Shaping a nanobody for a YigZ family protein

The site on the YigZ family protein of Bombilactobacillus mellifer posed a problem of mixed chemistry. Its helices placed nonpolar side chains among glutamines and arginines, beside a loop containing glycine. A binder had to cover greasy surface without stranding the polar and charged groups around it.

Target sequence: MISIAKYLTIAQNTHQEMIIKKSRFITRLYRIHTVAEAQEKIQQVKKIEYKATHNCSCYRVGNQLQQAHDDGEPQGTAGLPMLAALQQMQVQDVVAIVTRYFGGIKLGASGLIRAYRNSVVQTIQQVGLIQRIPLRQITLILNYHQYELIKLEINRQATKIQTTYTDQVQLKLWLPPIQVENLQQTLQNKLSQKIELQIGDLTYQEVPYSTTEKPV

Starting nanobody (VHH): QVQLQESGGGLVQAGGSLRLSCAASERTSSIDFMGWFRQAPGREREFLAQIFLDDGFTYYAESVKDRTTISRDNAKNTVYLEMNNLNADDTGIYFCAANKGRFTTKAEDWDYWGQGTQVTVSS

Predicted complex (target, then binder):
């Protein structure tokens, strides 16, 4: 992928408790940006919940770095189901930790798989998703005549604009990275001359996201 | 007792797609998962995808998740693998597998296997 893409994450850090056949499942979700952050949260929860029967976990950092841990549950009944939930919901930059206090009723392998997966899914549904939309900062400097020719187009295309008026007009724009080349061409056409855009930092706009997305 | 039969292999051009089917011999309560593995010459079997037959929930190997879909048709006791944007590294024998009660990506944990179907990707 040449361009940086929008992606989904949780709206905020959260936790939720569910009771399933008398077992307590305490789900914690944290936004993280690195594997080290995910591992730190896992260790923190294990320290807090040291008396729990299991502290199962999974994480996704971007869409390439992921891990799952069963922490003493039967192999494949906890961590991977939790990770599959993140994968199917297309959620990135999250660590999920489900602490289980056994309540005396066995769930069986299929029951555990459903319990751990659903613990993550329902907690995500409760906290909500946000979409992270990449925005590239662009700076350009124009004289006032040039500014008048292009200001409507700038307003049409940019997500955010900061204008500074001196003896020239300095424009700072924020727009999706994939639109920058098109903007440059459009402005050059309107000004009938070549212009250079100063490419700045990448930032992200966060907007609420509906969880009714169709699965594949 | 559970028999798995793959179909849909063959020669595919690079950049193309494959669509494989795996029919299970009967509706059975003896399996919870069906999935796909592949084996390139001289390599170990590689997990690709699996589906939980109870509710259709899916899981994919990281290396192929962006171009792979596993699906099912419960009426036909059949699961499908679709993979796009193929390259030479996708050449190998593709195996259907099934197991009971284990959400696992390790080949040794799977109880039932099909005979495999050859997929060859040409330039």

All structures and outcomes here were computed, and none was measured. Residues are numbered sequentially along each chain, without an antibody numbering scheme. Each round mutated the template, meaning the best design so far, and was compared with it. The first template was the starting nanobody, which could not be placed reliably on the target.

Round 1. F52S+F103L on the binder lowered predicted binding. Aromatic rings in CDR2 and CDR3 gave way to a small polar side chain and a branched aliphatic one. Neither design had a trustworthy pose, and the two mutations' effects could not be separated. The template was kept.

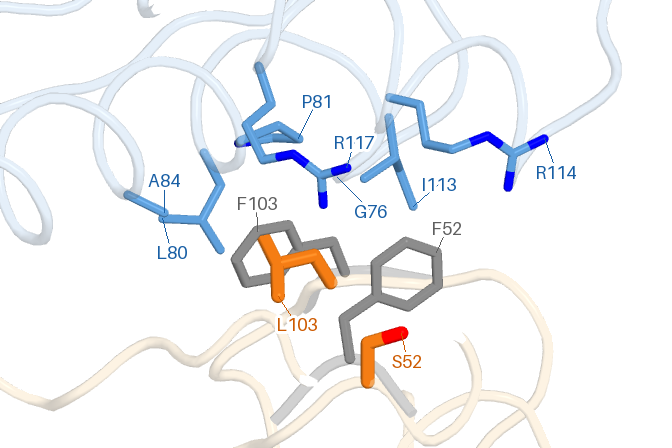
F52S+F103L near the target's Leu80, Ile113 and Arg114, with old side chains in gray, new ones in orange and target residues in blue. The close-ups each come from a single predicted structure, whose polar contacts are dashed; a bond that most other predictions lack is treated as absent in the text.

Round 2. By the model's reckoning, the Y59G variant was a weaker binder than the template. Glycine removed a CDR2 ring and hydroxyl while loosening the backbone. Either change might have mattered, but the placement remained too uncertain to tell, and Tyr59 stayed.

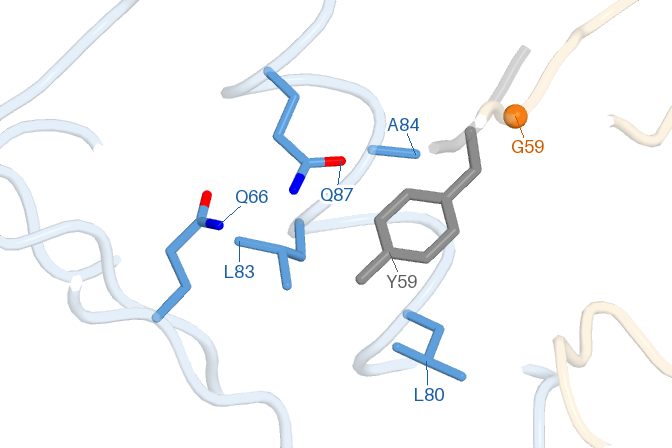
Y59G with the target's Gln66, Leu80, Ala84 and Gln87.

Round 3. The F52N variant's predicted engagement with the target faded, and it was dropped. No dependable contacts were available, although a second setback involving a polar residue at binder position 52 suggested a preference for nonpolar character.

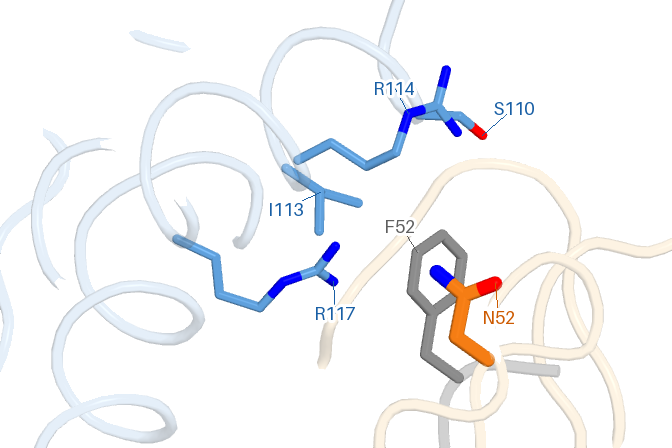
F52N with the target's Ser110, Ile113, Arg114 and Arg117.

Round 4. D55L sent computed binding down. A CDR2 carboxylate became hydrocarbon, perhaps a poor trade near a site bearing arginines, though the unsettled pose could not confirm this. Asp55 was retained.

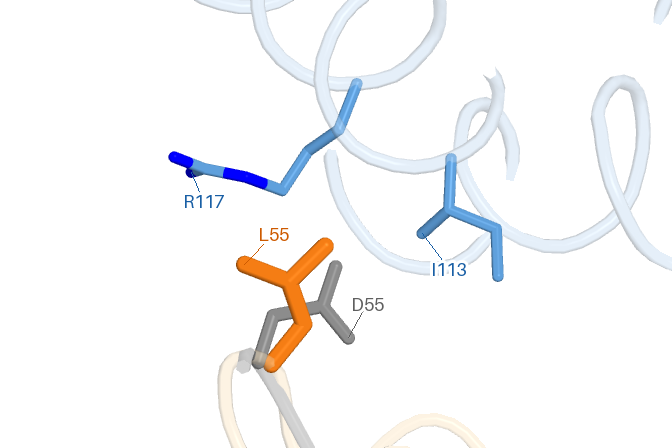
D55L near the target's Ile113 and Arg117, with the old binder laid onto the new pose.

Round 5. The F33A variant was modelled as a weaker binder. Cutting this CDR1 ring back to a methyl group may have removed support for the binder's loops or surface for the target. With the docking still unresolved, both remained guesses. Phe33 stayed.

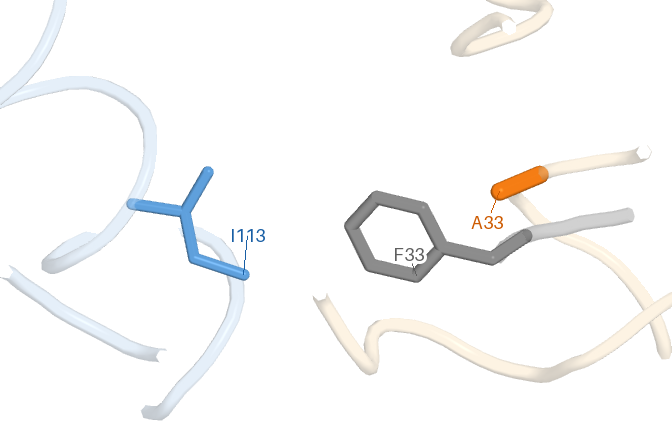
F33A with the target's Ile113.

Round 6. With F52V, predicted engagement remained about steady. Valine is smaller than phenylalanine but still nonpolar, which may explain why it fared better than asparagine. No reliable pose emerged, and the template stood.

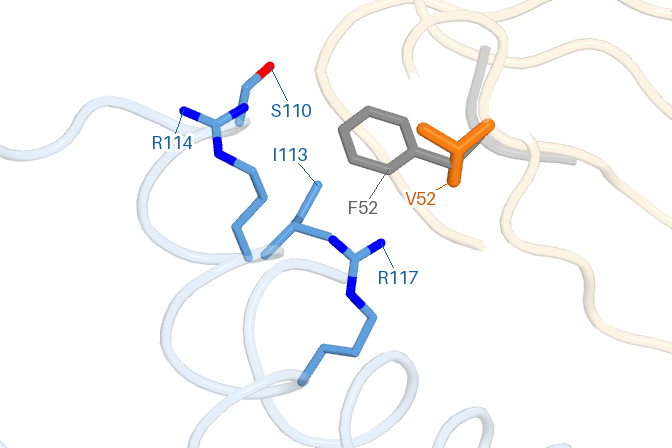
F52V with the target's Ser110, Ile113, Arg114 and Arg117.

Round 7. R102K raised predicted binding and became the template. The CDR3 residue kept its positive charge but exchanged a broad guanidinium group for a compact amine. The complex could now be modelled credibly, with the binder's Lys102 just grazing the target's Gln75. So light a contact did not explain the gain, though the slimmer tip may have been easier to accommodate.

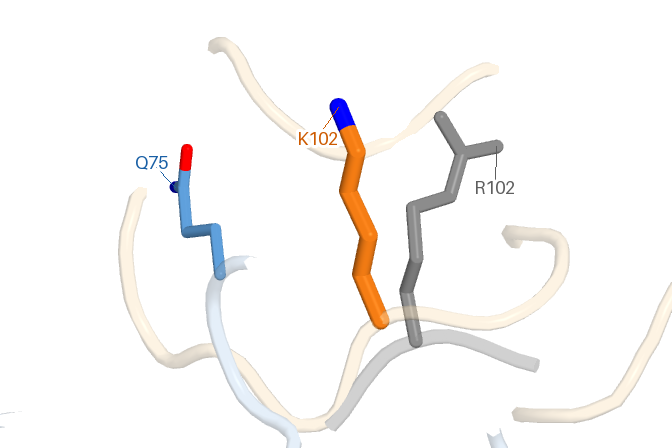
R102K with the target's Gln75.

Round 8. By the model's reckoning, F57S made a much weaker binder and was discarded. In CDR2, Phe57 had rested against the target's Ala84, Gln88 and Arg117; with serine, the pose became uncertain again. A broad ring can cover both an alanine methyl and the carbon stems of long polar side chains, a job for which serine was probably too small.

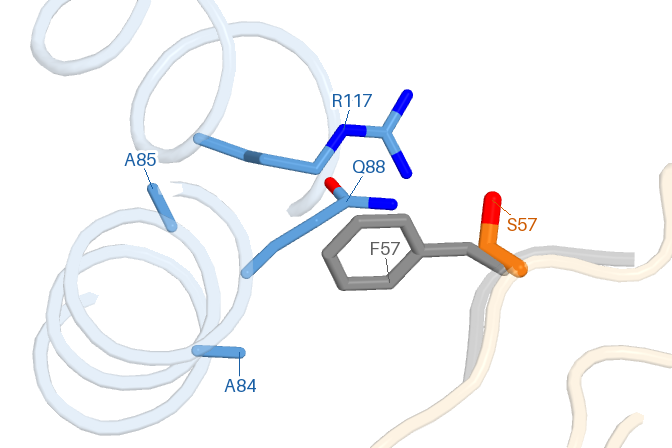
F57S near the target's Ala84, Gln88 and Arg117, with the variant laid onto the earlier design's pose.

Round 9. The F52M variant's engagement was predicted to hold roughly level. The binder's Phe52 had lain against the target's Ser110, whereas methionine met Arg114. Elsewhere, the binder's Phe57 gained contact with the target's Val216, and its Asp109 lost a hydrogen bond to the target's Gln75. These changes may have offset one another, and Phe52 remained.

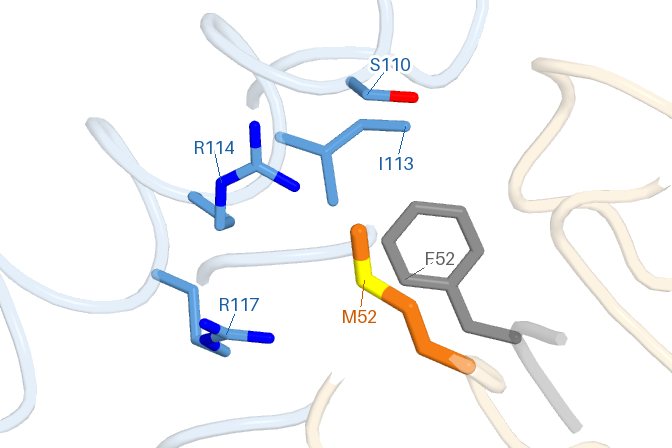
F52M with the target's Ser110, Ile113, Arg114 and Arg117.

Round 10. T58P moved computed binding up and was carried forward. In CDR2, Thr58 had made no consistent contact, and proline only brushed the target's Gln88. The neighbouring Tyr59 gave up a hydrogen bond to the target's Gln66 and contact with Leu80, gaining a hydrogen bond to Gln87 and contact with Gln88. The binder's Phe57 lost touch with the target's Ala84. Proline restricts the backbone, so the benefit may have come through loop shape.

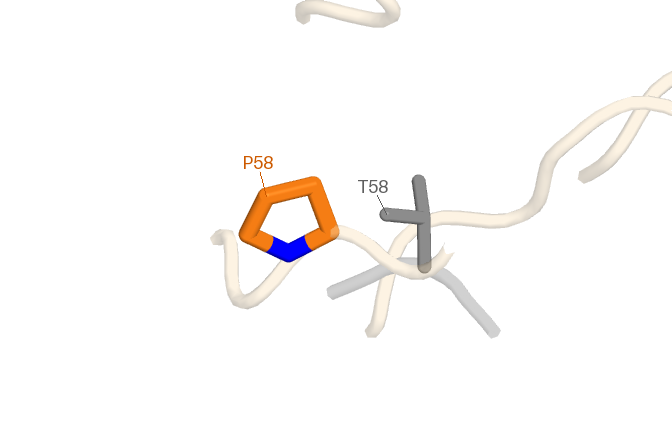
T58P, with no target residue close enough to be drawn.

Round 11. The F33Y+F52I variant was modelled as a far weaker binder and was set aside. Both of the binder's phenylalanines had leaned on the target's Ile113, with Phe52 also reaching Ser110. Afterwards, no dependable pose remained. The added hydroxyl or isoleucine's branching close to the backbone could have disturbed this patch, but neither mutation was tested alone.

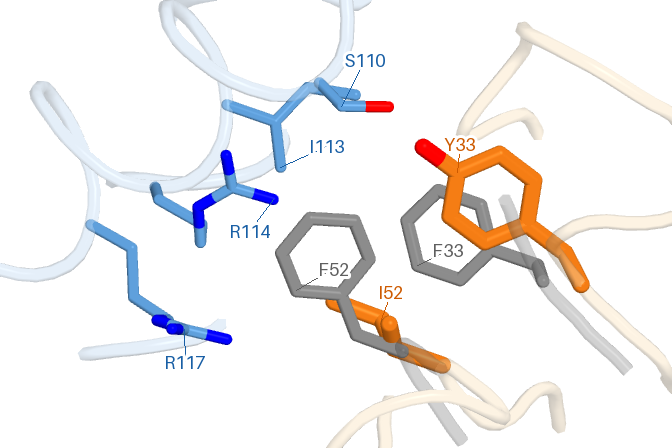
F33Y+F52I with the target's Ser110, Ile113, Arg114 and Arg117.

Round 12. With D32K, predicted engagement intensified, and the variant became the template. This CDR1 position only skimmed the target's Ser110 before and after the charge reversal. The binder's Phe52 gained contact with the target's Arg114, and Phe57 with Ala84 and Ala85. Meanwhile, the binder's Tyr59 lost its links to the target's Gln87 and Gln88, and Phe103 lost a backbone hydrogen bond to Gly76. These mixed changes offered no clear explanation.

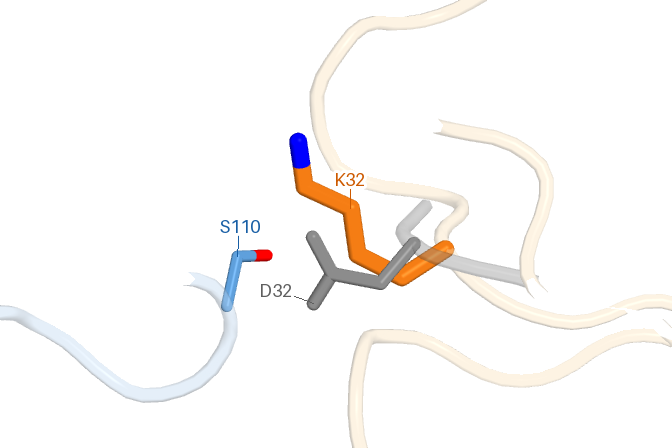
D32K with the target's Ser110.

Round 13. F52L sent predicted binding sharply down and was not kept. The binder's Phe52 had lain against the target's Ser110 and Arg114, but the leucine variant could not be placed reliably. Since valine and methionine had been tolerated in earlier templates, nonpolar character alone was evidently insufficient; shape and surroundings probably mattered too.

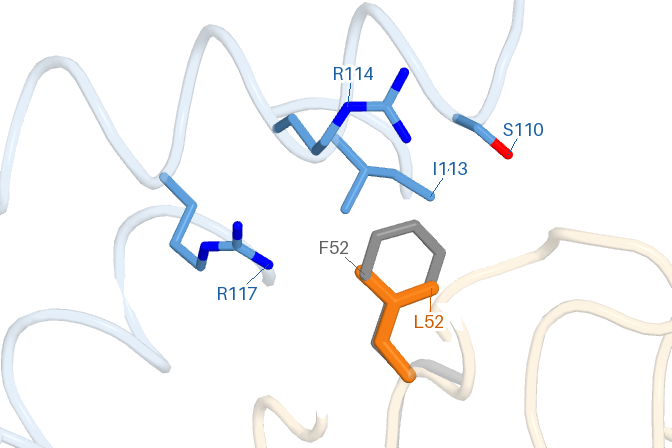
F52L near the target's Ser110, Ile113 and Arg114, with the variant laid onto the earlier design's pose.

Round 14. By the model's reckoning, F33I+F52L made a far stronger binder, which became the template. Ile33 touched the target's Ile113 more lightly than Phe33 had, while Leu52 settled against Ile113 in place of the old contacts with Ser110 and Arg114. The binder gained a hydrogen bond from Asp54 to the target's Ser110, contact from Tyr59 to Leu80, and the backbone bond from Phe103 to Gly76, although Pro58 left Gln88. F52L alone had fared badly in the same template, so its benefit depended on F33I, perhaps because the smaller residue made room for leucine. F33I was never tried alone.

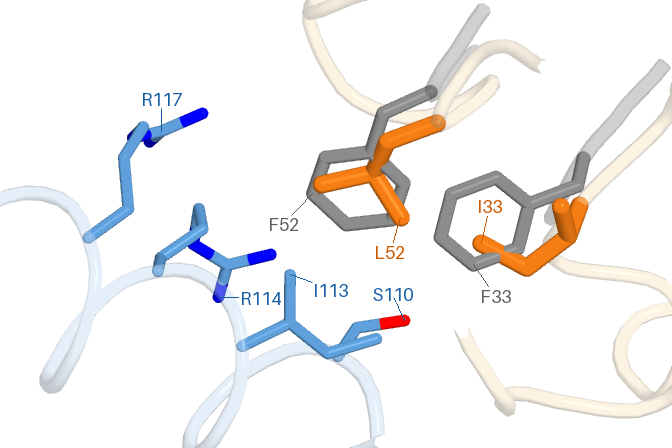
F33I+F52L with the target's Ser110, Ile113, Arg114 and Arg117.

Round 15. The K102Y variant's predicted engagement faded steeply, and Lys102 stayed. Lysine had rested against the target's Gln75, while tyrosine spread across Pro74, Gln75 and Thr77. However, the binder's Leu52 lost the target's Ile113, Asp54 lost its hydrogen bond to Ser110, and Glu62 lost one to Gln87. The ring seemed to gain local contact at the expense of the wider fit.

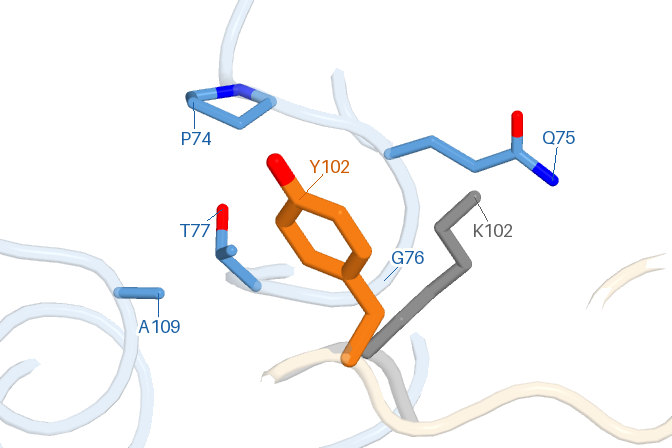
K102Y with the target's Pro74, Gln75, Gly76 and Thr77.

Round 16. F57I lowered computed binding greatly and was rejected. The binder adopted a different pose, with Ile57 against the target's Ser3, Pro177 and Ile178 instead of Ala84, Gln88 and Arg117. Together with the serine result, this suggested that the original patch needed a broad, flat ring.

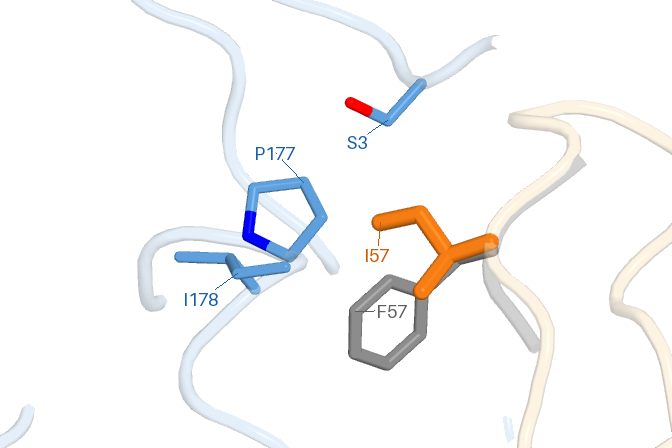
F57I near the target's Ser3, Pro177 and Ile178, with the old binder laid onto the new pose.

Round 17. The K102H variant was modelled as a weaker binder, so the template stood. Histidine contacted the target's Gly76 in place of Gln75. Shorter, stiffer and mostly neutral, it probably imitated lysine poorly. Charge could not be the whole story, because arginine had also trailed lysine.

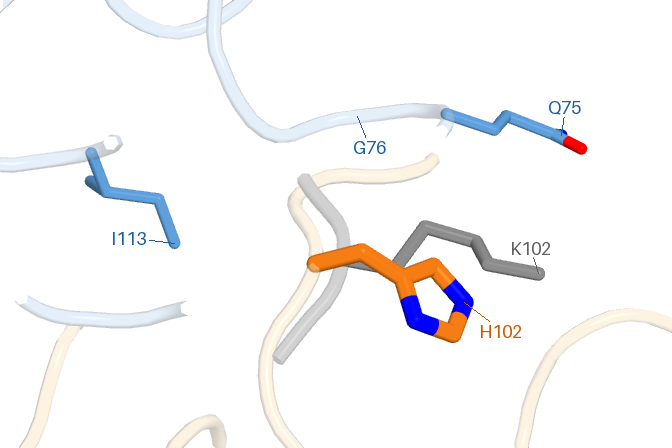
K102H with the target's Gln75, Gly76 and Ile113.

The best design came from round 14 and carried D32K+F33I+F52L+T58P+R102K. It was predicted to bind far better than the start, with a confidently modelled interface.

Final sequence: QVQLQESGGGLVQAGGSLRLSCAASERTSSIKIMGWFRQAPGREREFLAQILLDDGFPYYAESVKDRTTISRDNAKNTVYLEMNNLNADDTGIYFCAANKGKFTTKAEDWDYWGQGTQVTVSS

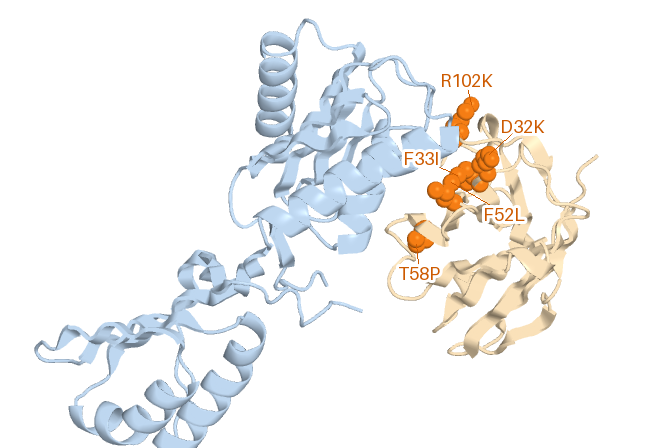
The final complex, with the target in pale blue, the binder in pale orange and side chains that differ from the start as orange spheres.

For this target, the predictions favored a nonpolar centre supplied by CDR2 and CDR3. The binder's Phe57 covered the target's Ala84, Gln88 and Arg117, while Phe103 covered Leu80, Pro81, Ala84 and Ile113 and bonded backbone to backbone with Gly76. The binder's Tyr59 lay against the target's Leu80, Ala84 and Gln87 and hydrogen-bonded to Gln66. Its aliphatic Leu52 met the target's Ile113, favored in partnership with the binder's Ile33.

Around that centre, the modelled interface used acids. The binder's Asp54, Asp55 and framework Glu62 formed salt bridges with the target's Arg114, Arg117 and Arg60, respectively. Hydrogen bonds ran from the binder's Asp54 to the target's Ser110, from Asp109 to Gln75, and from Glu62 and the Tyr60 backbone to Gln87. The binder's Lys65 touched the target's Gln87 but sat near the like-charged Arg60, an untested possible liability.

The predictions also favored a slender lysine at binder position 102, along with Pro58 and Lys32, which had little direct contact. They disfavored removing the rings at 57 or 59, replacing the acid at 55 with leucine, putting small polar residues at 52 or alanine at 33, introducing rings at 102, and pairing Leu52 with Phe33.